Student: What is the starting design, and how does it sit on its target?

The target, a ricin B lectin domain-containing protein from Agaricomycetes: MPIATGLYIIKNVKQTNIAALADPNDGSPLAANARSYGDDEKWNVSLLGNGKYTIRNLQQASFANAGNRASAGATVEGRAQQQQWEIQETRVKGQYTIATTDSRIYWGLADDQPGTPIELSTSATDTRNWWSFERA

The binder, a nanobody: QVQLQESGGGLVQAGGSLRLSCAASGSISRIYMMDWDRQAPGKQRELVATILSSGRTKYADSVKGRFTISRDNAKNTVYLQMNSLKPEDTAVYYCNALIEAIGEPAYDYWGQGTQVTVSS

Predicted starting complex, target first:
Amino acid sequence: MPIATGLYIIKNVKQTNIAALADPNDGSPLAANARSYGDDEKWNVSLLGNGKYTIRNLQQASFANAGNRASAGATVEGRAQQQQWEIQETRVKGQYTIATTDSRIYWGLADDQPGTPIELSTSATDTRNWWSFERA
Amino acid sequence: QVQLQESGGGLVQAGGSLRLSCAASGSISRIYMMDWDRQAPGKQRELVATILSSGRTKYADSVKGRFTISRDNAKNTVYLQMNSLKPEDTAVYYCNALIEAIGEPAYDYWGQGTQVTVSS
């Protein structure tokens, strides 16, 4: 089922931490923390007419963006410039990958430590690269 | 039913100014942010300016120093003051807002758009 446009908390399946953006400046990294219920962990996820998504932090108004021609290991950052993402349900209902549209490299979270950056990773089947979307 | 309505578009000579308005109406609980986007023929829609509920503003590089977003919270209305207009500013300008209607989760709402044409 495609994710409908709305306001969400984005939770890592493996690590359970929540995607957040603490800094409004272009190039600031997305990172994951334990849930704090702050607006910095709430995301406007918008389904576009071409089936892709934008993902925008509620507190900072920045878009999640990995830049042009992103490669594995690149950090997902907040920027004023939007980037489109593919959000696809995995083989497990309610769990999704979030990928670059051209190279299919996935948002991933390496561990459960507070502040671990969200970085692009190549595995579509690693649950560290899987996310759930909870209505905020 | 929440609706957004833009106004203030039109034809203007290069170097001139226009002020766009976007009024939000309906059963509104909370407005998180309001944007101006634009789309020129044959181009992708781009974000031009944002104002958050806190009053913080952000601008596309292409309009910084020329465009100013502001709002009137009593009227649920946002404005885009566009100065020093250039032919490349020609586009349909859309109002977009993240709004929580009473009894509903937050959603994006879009206006119908207003045409701005800048002649050389």
């Amino acid at each position: 089922m495609p994710i409908a446009t709305g306001l969400y908390i984005i939770k890592n399946v493996k690590q359970t931490n929540i995607a957040a953006l603490a800094d409004p400046n272009d190039g600031s990294p997305l990172a994951a923390n334990a849930r704090s219920y702050g607006d910095d962990e709430k995301w406007n996820v918008s389904l576009l007419g071409n089936g892709k998504y934008t993902i925008r932090n509620l507190q900072q108004a920045s878009f999640a963006n990995a830049g042009n021609r992103a490669s594995a290991g690149a950090t997902v950052e907040g920027r004023a410039q939007q980037q489109q993402w593919e959000i696809q349900e995995t083989r497990v209902k309610g769990q999704y990958t979030i990928a670059t549209t051209d190279s299919r490299i996935y948002w991933g979270l390496a561990d459960d430590q507070p502040g671990t950056p969200i970085e692009l990773s190549t595995s579509a089947t690693d649950t560290r690269n899987w996310w759930s979307f909870e209505r905020a | 039913q929440v609706q957004l309505q833009e106004s203030g578009g039109g034809l203007v000579q290069a170097g001139g100014s226009l002020r766009l308005s976007c009024a939000a109406s309906g059963s509104i609980s909370r407005i998180y942010m309001m944007d101006w986007d634009r789309q020129a023929p044959g181009k992708q829609r781009e974000l031009v300016a944002t104002i958050l509920s806190s009053g913080r503003t952000k601008y596309a590089d292409s309009v910084k120093g020329r465009f100013t977003i502001s709002r009137d919270n009593a009227k649920n209305t946002v404005y885009l003051q566009m100065n020093s207009l250039k032919p490349e500013d020609t586009a349909v300008y859309y109002c977009n807002a993240l709004i929580e209607a009473i009894g509903e989760p937050a959603y994006d709402y879009w206006g119908q758009g207003t045409q701005v044409t800048v002649s050389s």

Tutor: The predictions give it no dependable placement. All structures and binding effects here are computed, not measured. Numbering runs sequentially along each chain, without an antibody scheme.

Student: What does the binder replacement Leu52→Asn, in CDR2, do?

Tutor: It is predicted to bind far more tightly and becomes the running best. The nanobody now has a defined pose, with Asn52 hydrogen-bonding to the backbone of target Leu58 and Gln59. Its amide probably anchors the loop in a way leucine cannot.

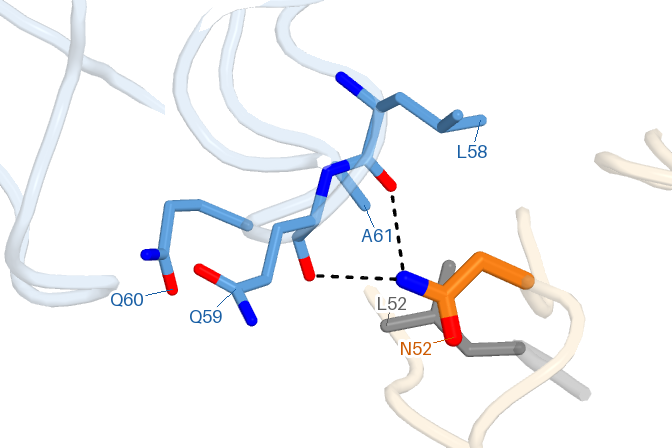
Leu52→Asn beside target Leu58 and Gln59, with the old side chain gray, the new one orange and target residues blue. Dashes in these pictures mark polar contacts in a single prediction; the discussion ignores those that don't recur across predictions.

Student: And Thr50→Arg, in the same loop?

Tutor: That variant is predicted to bind much more weakly, so Thr50 stays. Threonine hydrogen-bonds to target Arg56, whereas arginine leaves no reliable pose. A long, positive side chain likely crowds and repels that target arginine.

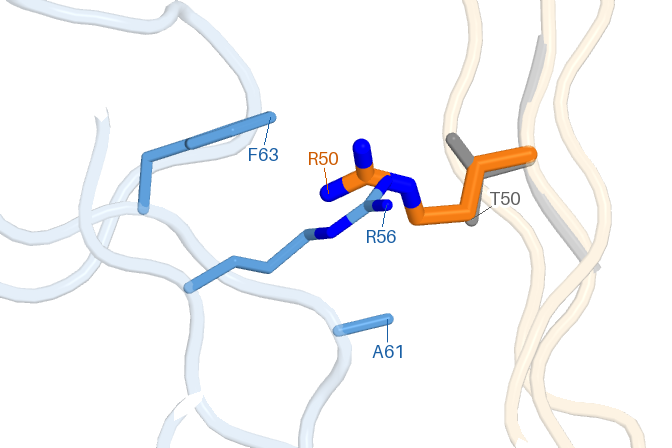
Thr50→Arg, laid onto the earlier pose, near target Arg56.

Student: What about Tyr107→Phe, in CDR3?

Tutor: Predicted binding is essentially unchanged, and the running best stands. Tyrosine only grazes target Thr5 and Arg135, and phenylalanine grazes Thr5, while binder Pro105 gains packing on Arg135. The hydroxyl seems dispensable.

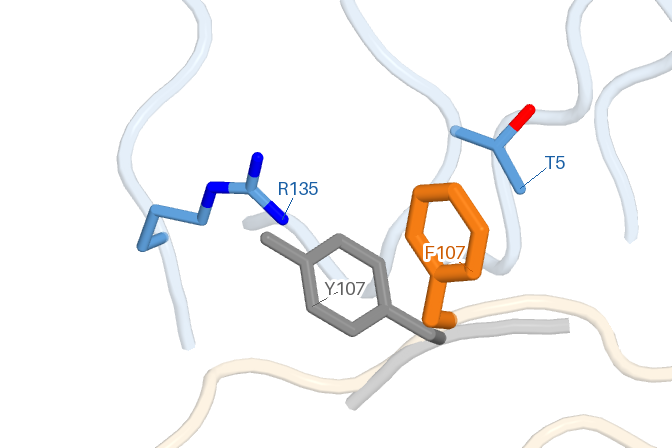
Tyr107→Phe near target Thr5 and Arg135.

Student: How does Met33→Glu, in CDR1, fare?

Tutor: It is predicted to bind far more weakly and is dropped. Methionine rests against target Arg56 and Leu58; with glutamate, the placement becomes uncertain. A nearby arginine might seem to invite an acid, but this spot apparently favors nonpolar packing.

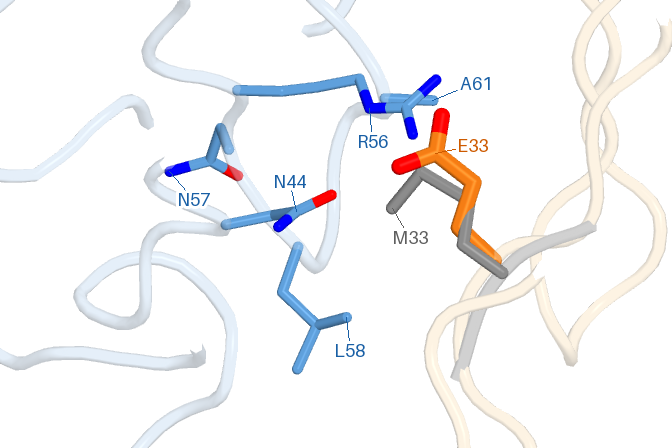
Met33→Glu, laid onto the earlier pose, near target Arg56 and Leu58.

Student: What happens with Tyr32→Gln/Arg56→Thr, across CDR1 and CDR2?

Tutor: The pair is predicted to bind much more weakly, and neither is kept. Binder Tyr32 lies against target Leu7 and Leu58, while binder Arg56 packs on target Pro24 and Gln60 and hydrogen-bonds to the Gln59 backbone. The variant has no settled pose, and either loss could be responsible.

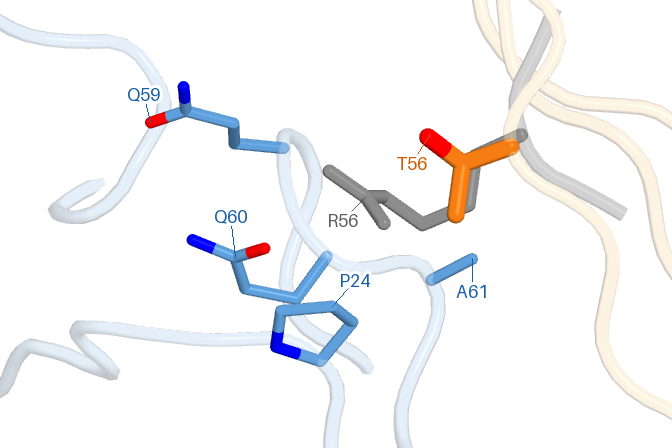
Binder Arg56→Thr near target Pro24, Gln59 and Gln60.

Student: And Met33→Phe/Lys58→Arg, in those same loops?

Tutor: This design is predicted to bind more tightly, and both replacements enter the running best. Phe33 keeps methionine's partners and adds target Asn44 and Ala61. Binder Arg58 retains lysine's hydrogen bonds to target Ser62 and the Pro24 backbone, adds others to the Gln60 and Ala61 backbone, and reaches Ala80.

Elsewhere, binder Leu98 gains packing on target Gly6 and Leu7, and binder Pro105 on Arg135, although binder Asp108 loses a hydrogen bond to target Ser46. A broader ring and arginine's extra hydrogen-bond donors could both help, but the credit cannot be divided.

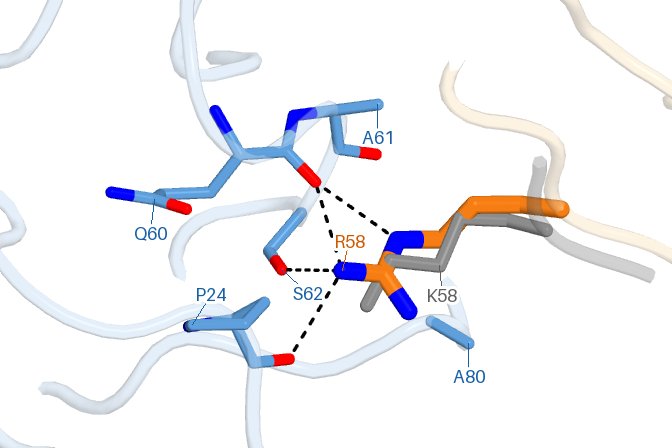
Lys58→Arg among target Pro24, Gln60, Ala61, Ser62 and Ala80.

Student: What comes of Arg56→Tyr/Ala106→Leu, in CDR2 and CDR3?

Tutor: It is predicted to bind far more weakly and is set aside. Tyr56 keeps target Pro24 and hydrogen-bonds to Asn25, but gives up Gln59 and Gln60. Leu106 packs on target Leu7, without alanine's backbone hydrogen bond to Arg135. The pose shifts, pulling binder Tyr32 off target Leu7 and binder Phe33 off target Asn44 and Leu58. New contacts, including a salt bridge from binder Arg58 to target Asp26, apparently do not compensate.

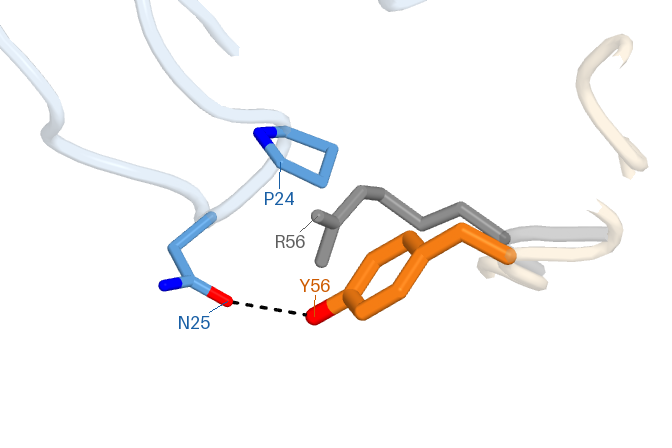
Arg56→Tyr near target Pro24 and Asn25, with the old binder laid onto the new pose.

Student: What about Phe33→Thr?

Tutor: With threonine, the nanobody is predicted to bind much more weakly, so Phe33 remains. The ring covers target Asn44, Arg56, Leu58 and Ala61, while threonine merely brushes Arg56 and Leu58, probably too short to fill the space. Binder Pro105 also leaves target Arg135.

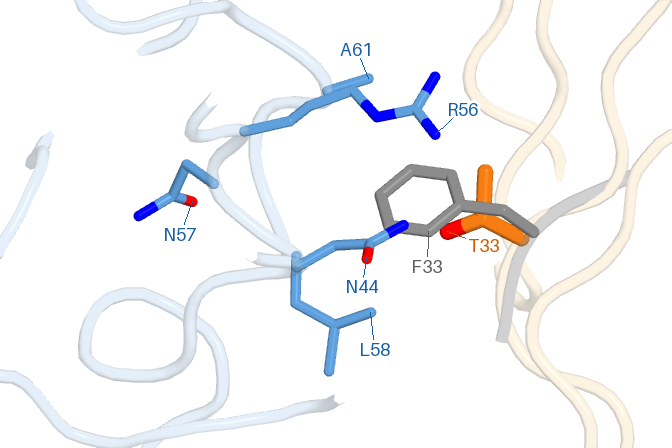
Phe33→Thr near target Asn44, Arg56, Leu58 and Ala61.

Student: And Phe33→Asp together with Ser54→Ile, in CDR2?

Tutor: This combination is predicted to bind far more weakly and is discarded. No trustworthy pose emerges. Ser54 only skims target Gln59, so I suspect the aspartate, given how glutamate and threonine fare there, though isoleucine may contribute.

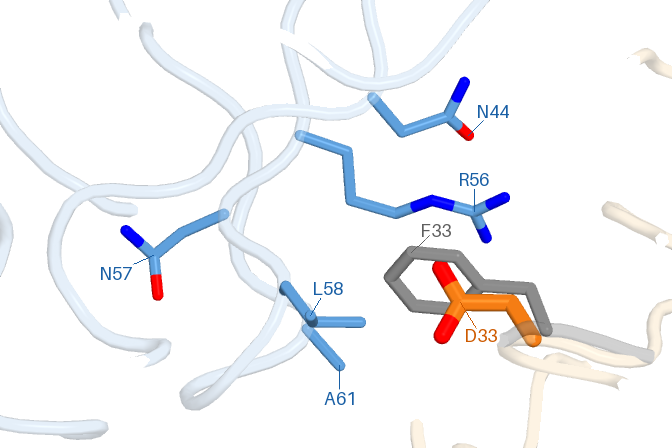
Phe33→Asp, laid onto the earlier pose, near target Arg56 and Leu58.

Student: How does Leu98→His, in CDR3, turn out?

Tutor: It is predicted to bind much more weakly, so leucine stays. Leu98 nestles against target Gly6, Leu7 and Asn44, and histidine leaves the docking unresolved. A flat, polar ring may suit that surface poorly.

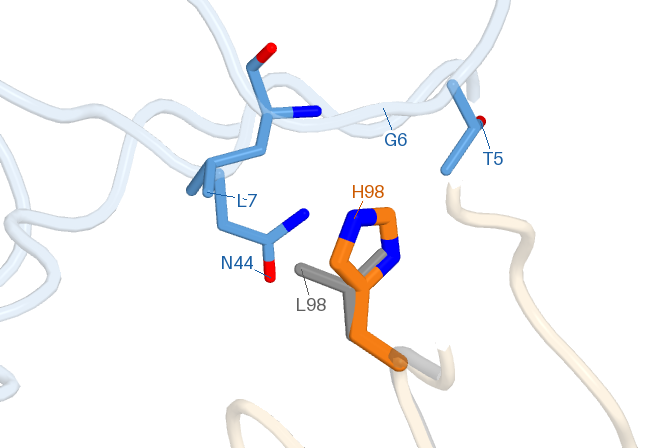
Leu98→His, laid onto the earlier pose, near target Gly6, Leu7 and Asn44.

Student: What of Pro105→Gly/Asp108→Ser, also in CDR3?

Tutor: Together they are predicted to bind far more weakly, and neither is carried forward. Pro105 leans on target Arg135 and Asp108 on target Thr5; the variant has no clear placement. Smaller side chains may forfeit that packing, and glycine may loosen the loop.

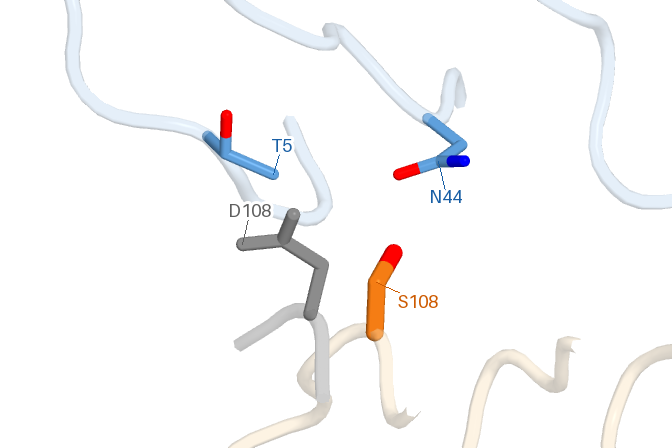
Asp108→Ser near target Thr5 and Asn44.

Student: What does Asn52→Leu do in the current design?

Tutor: The reversal is predicted to bind much more weakly, so Asn52 is retained. Leucine packs on target Ala61 but cannot make the hydrogen bonds to the Leu58 and Gln59 backbone. Binder Arg56 also loses target Gln59 and Gln60, suggesting that Asn52 helps position its neighbors. Polar contacts gained with target Asp26 and Ser46 do not make up the difference.

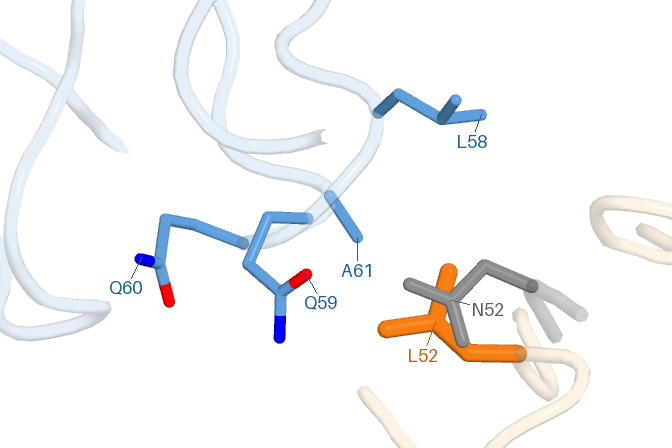
Asn52→Leu beside target Leu58, Gln59 and Ala61.

Student: And Pro105→Arg/Tyr107→Ser?

Tutor: The result is predicted to bind more tightly and becomes the running best. Arg105 packs on target Arg135, as proline does, and Ser107, like tyrosine, hardly meets target Thr5. Arginines can stack, but this also brings like charges close. The contacts do not explain the gain, and neither replacement can claim it alone.

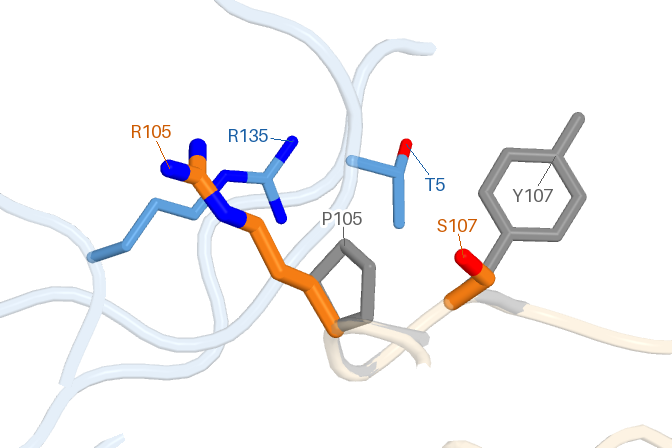
Pro105→Arg/Tyr107→Ser near target Thr5 and Arg135.

Student: What happens with Phe33→Tyr/Arg56→Gln?

Tutor: That design is predicted to bind far more weakly and is not kept. Tyr33 hydrogen-bonds to target Asn44 but loses Leu58, while Gln56 retains only target Pro24. Binder Tyr32 leaves target Leu7, framework Leu47 leaves target Phe63, and binder Asn52 loses its bond to target Leu58. Despite new polar contacts elsewhere, either replacement may be unsettling the interface.

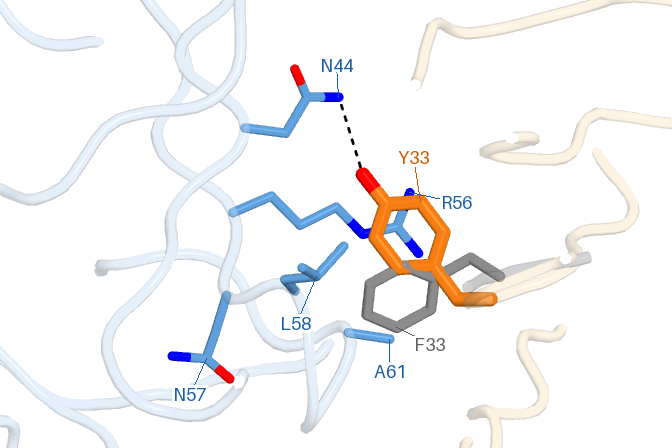
Phe33→Tyr near target Asn44, Arg56 and Leu58, with the old binder laid onto the new pose.

Student: How does Phe33→Thr fare with the altered CDR3?

Tutor: Again it is predicted to bind much more weakly, and Phe33 stays. The ring's broad packing shrinks to glancing contact with target Arg56 and Leu58, so the need for bulk seems to hold in both backgrounds.

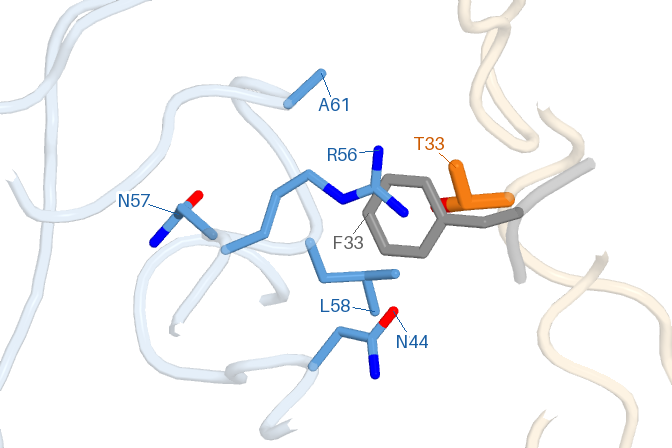
Phe33→Thr beside target Arg56 and Leu58.

Student: What about Asn52→Ser?

Tutor: Serine is predicted to bind more weakly, leaving the running best in place. It only brushes target Leu58 and Ala61, without asparagine's bonds to the backbone. Considering leucine too, this position seems to need both polarity and reach.

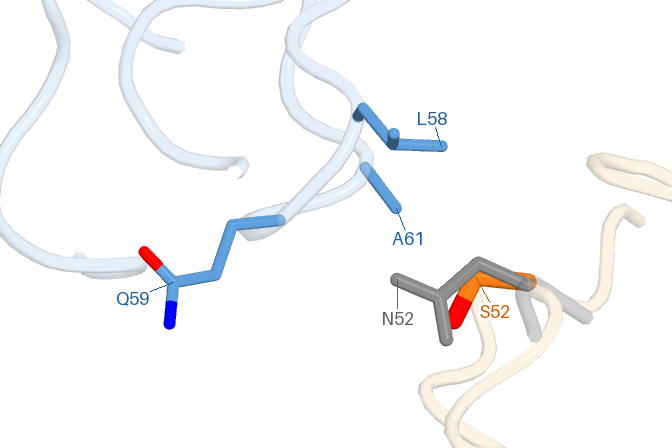
Asn52→Ser near target Leu58, Gln59 and Ala61.

Student: And Arg58→Tyr?

Tutor: It is predicted to bind far more weakly, so arginine remains. Binder Arg58 hydrogen-bonds to the backbone of target Pro24, Gln60 and Ala61, whereas tyrosine yields no convincing pose. A rigid ring probably cannot replace the flexible, positively tipped chain of arginine or lysine.

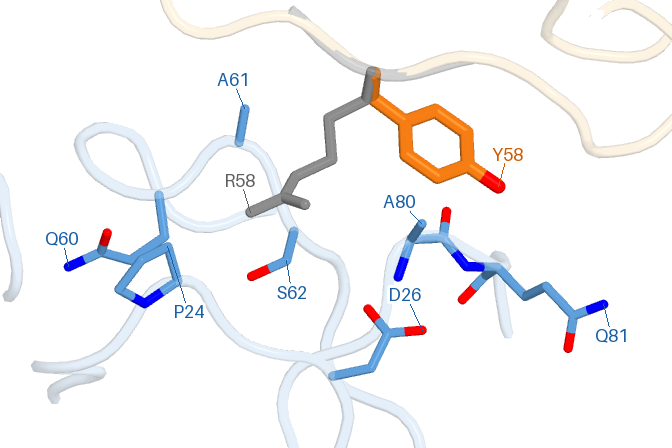
Arg58→Tyr, laid onto the earlier pose, near target Pro24, Gln60 and Ala61.

Student: Which design comes out best overall?

Tutor: The one carrying Met33→Phe/Leu52→Asn/Lys58→Arg/Pro105→Arg/Tyr107→Ser. It is predicted to bind far more tightly than the start, with a confidently modelled interface.

Its sequence: QVQLQESGGGLVQAGGSLRLSCAASGSISRIYFMDWDRQAPGKQRELVATINSSGRTRYADSVKGRFTISRDNAKNTVYLQMNSLKPEDTAVYYCNALIEAIGERASDYWGQGTQVTVSS

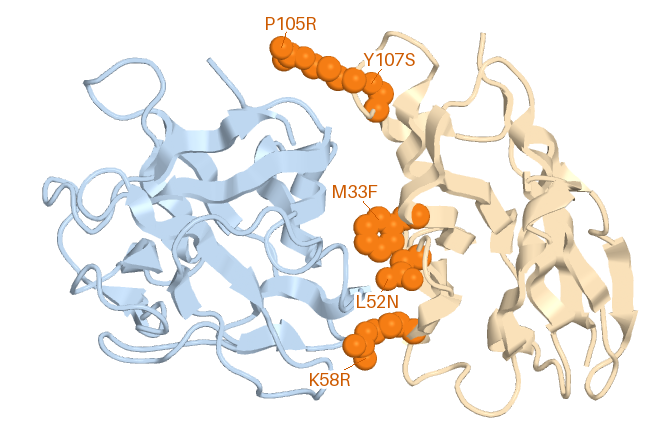
The whole final complex, with the target pale blue, the binder pale orange and side chains that differ from the start as orange spheres.

Student: So what does this target want from a binder?

Tutor: The predictions favor hydrogen-bond donors aimed at the target backbone at Pro24 and from Leu58 to Ala61. Binder Asn52 and Arg58 supply these, as does binder Arg56, though that one is only ever replaced alongside another residue.

They also favor nonpolar packing: a large side chain such as phenylalanine at binder position 33, over target Arg56 and Leu58, and leucine at 98, against target Gly6 and Leu7. Binder Tyr32 adds to this patch. Around it, binder Thr50 hydrogen-bonds to target Arg56, and salt bridges join binder Asp35 to that arginine and binder Arg30 to target Asp39, though those bridges go untested. Binder position 107 looks tolerant.

In the binder, the predictions argue against small or acidic residues at 33, arginine at 50, leucine or serine at 52, tyrosine at 58 and histidine at 98, and against trading these central contacts for new ones elsewhere.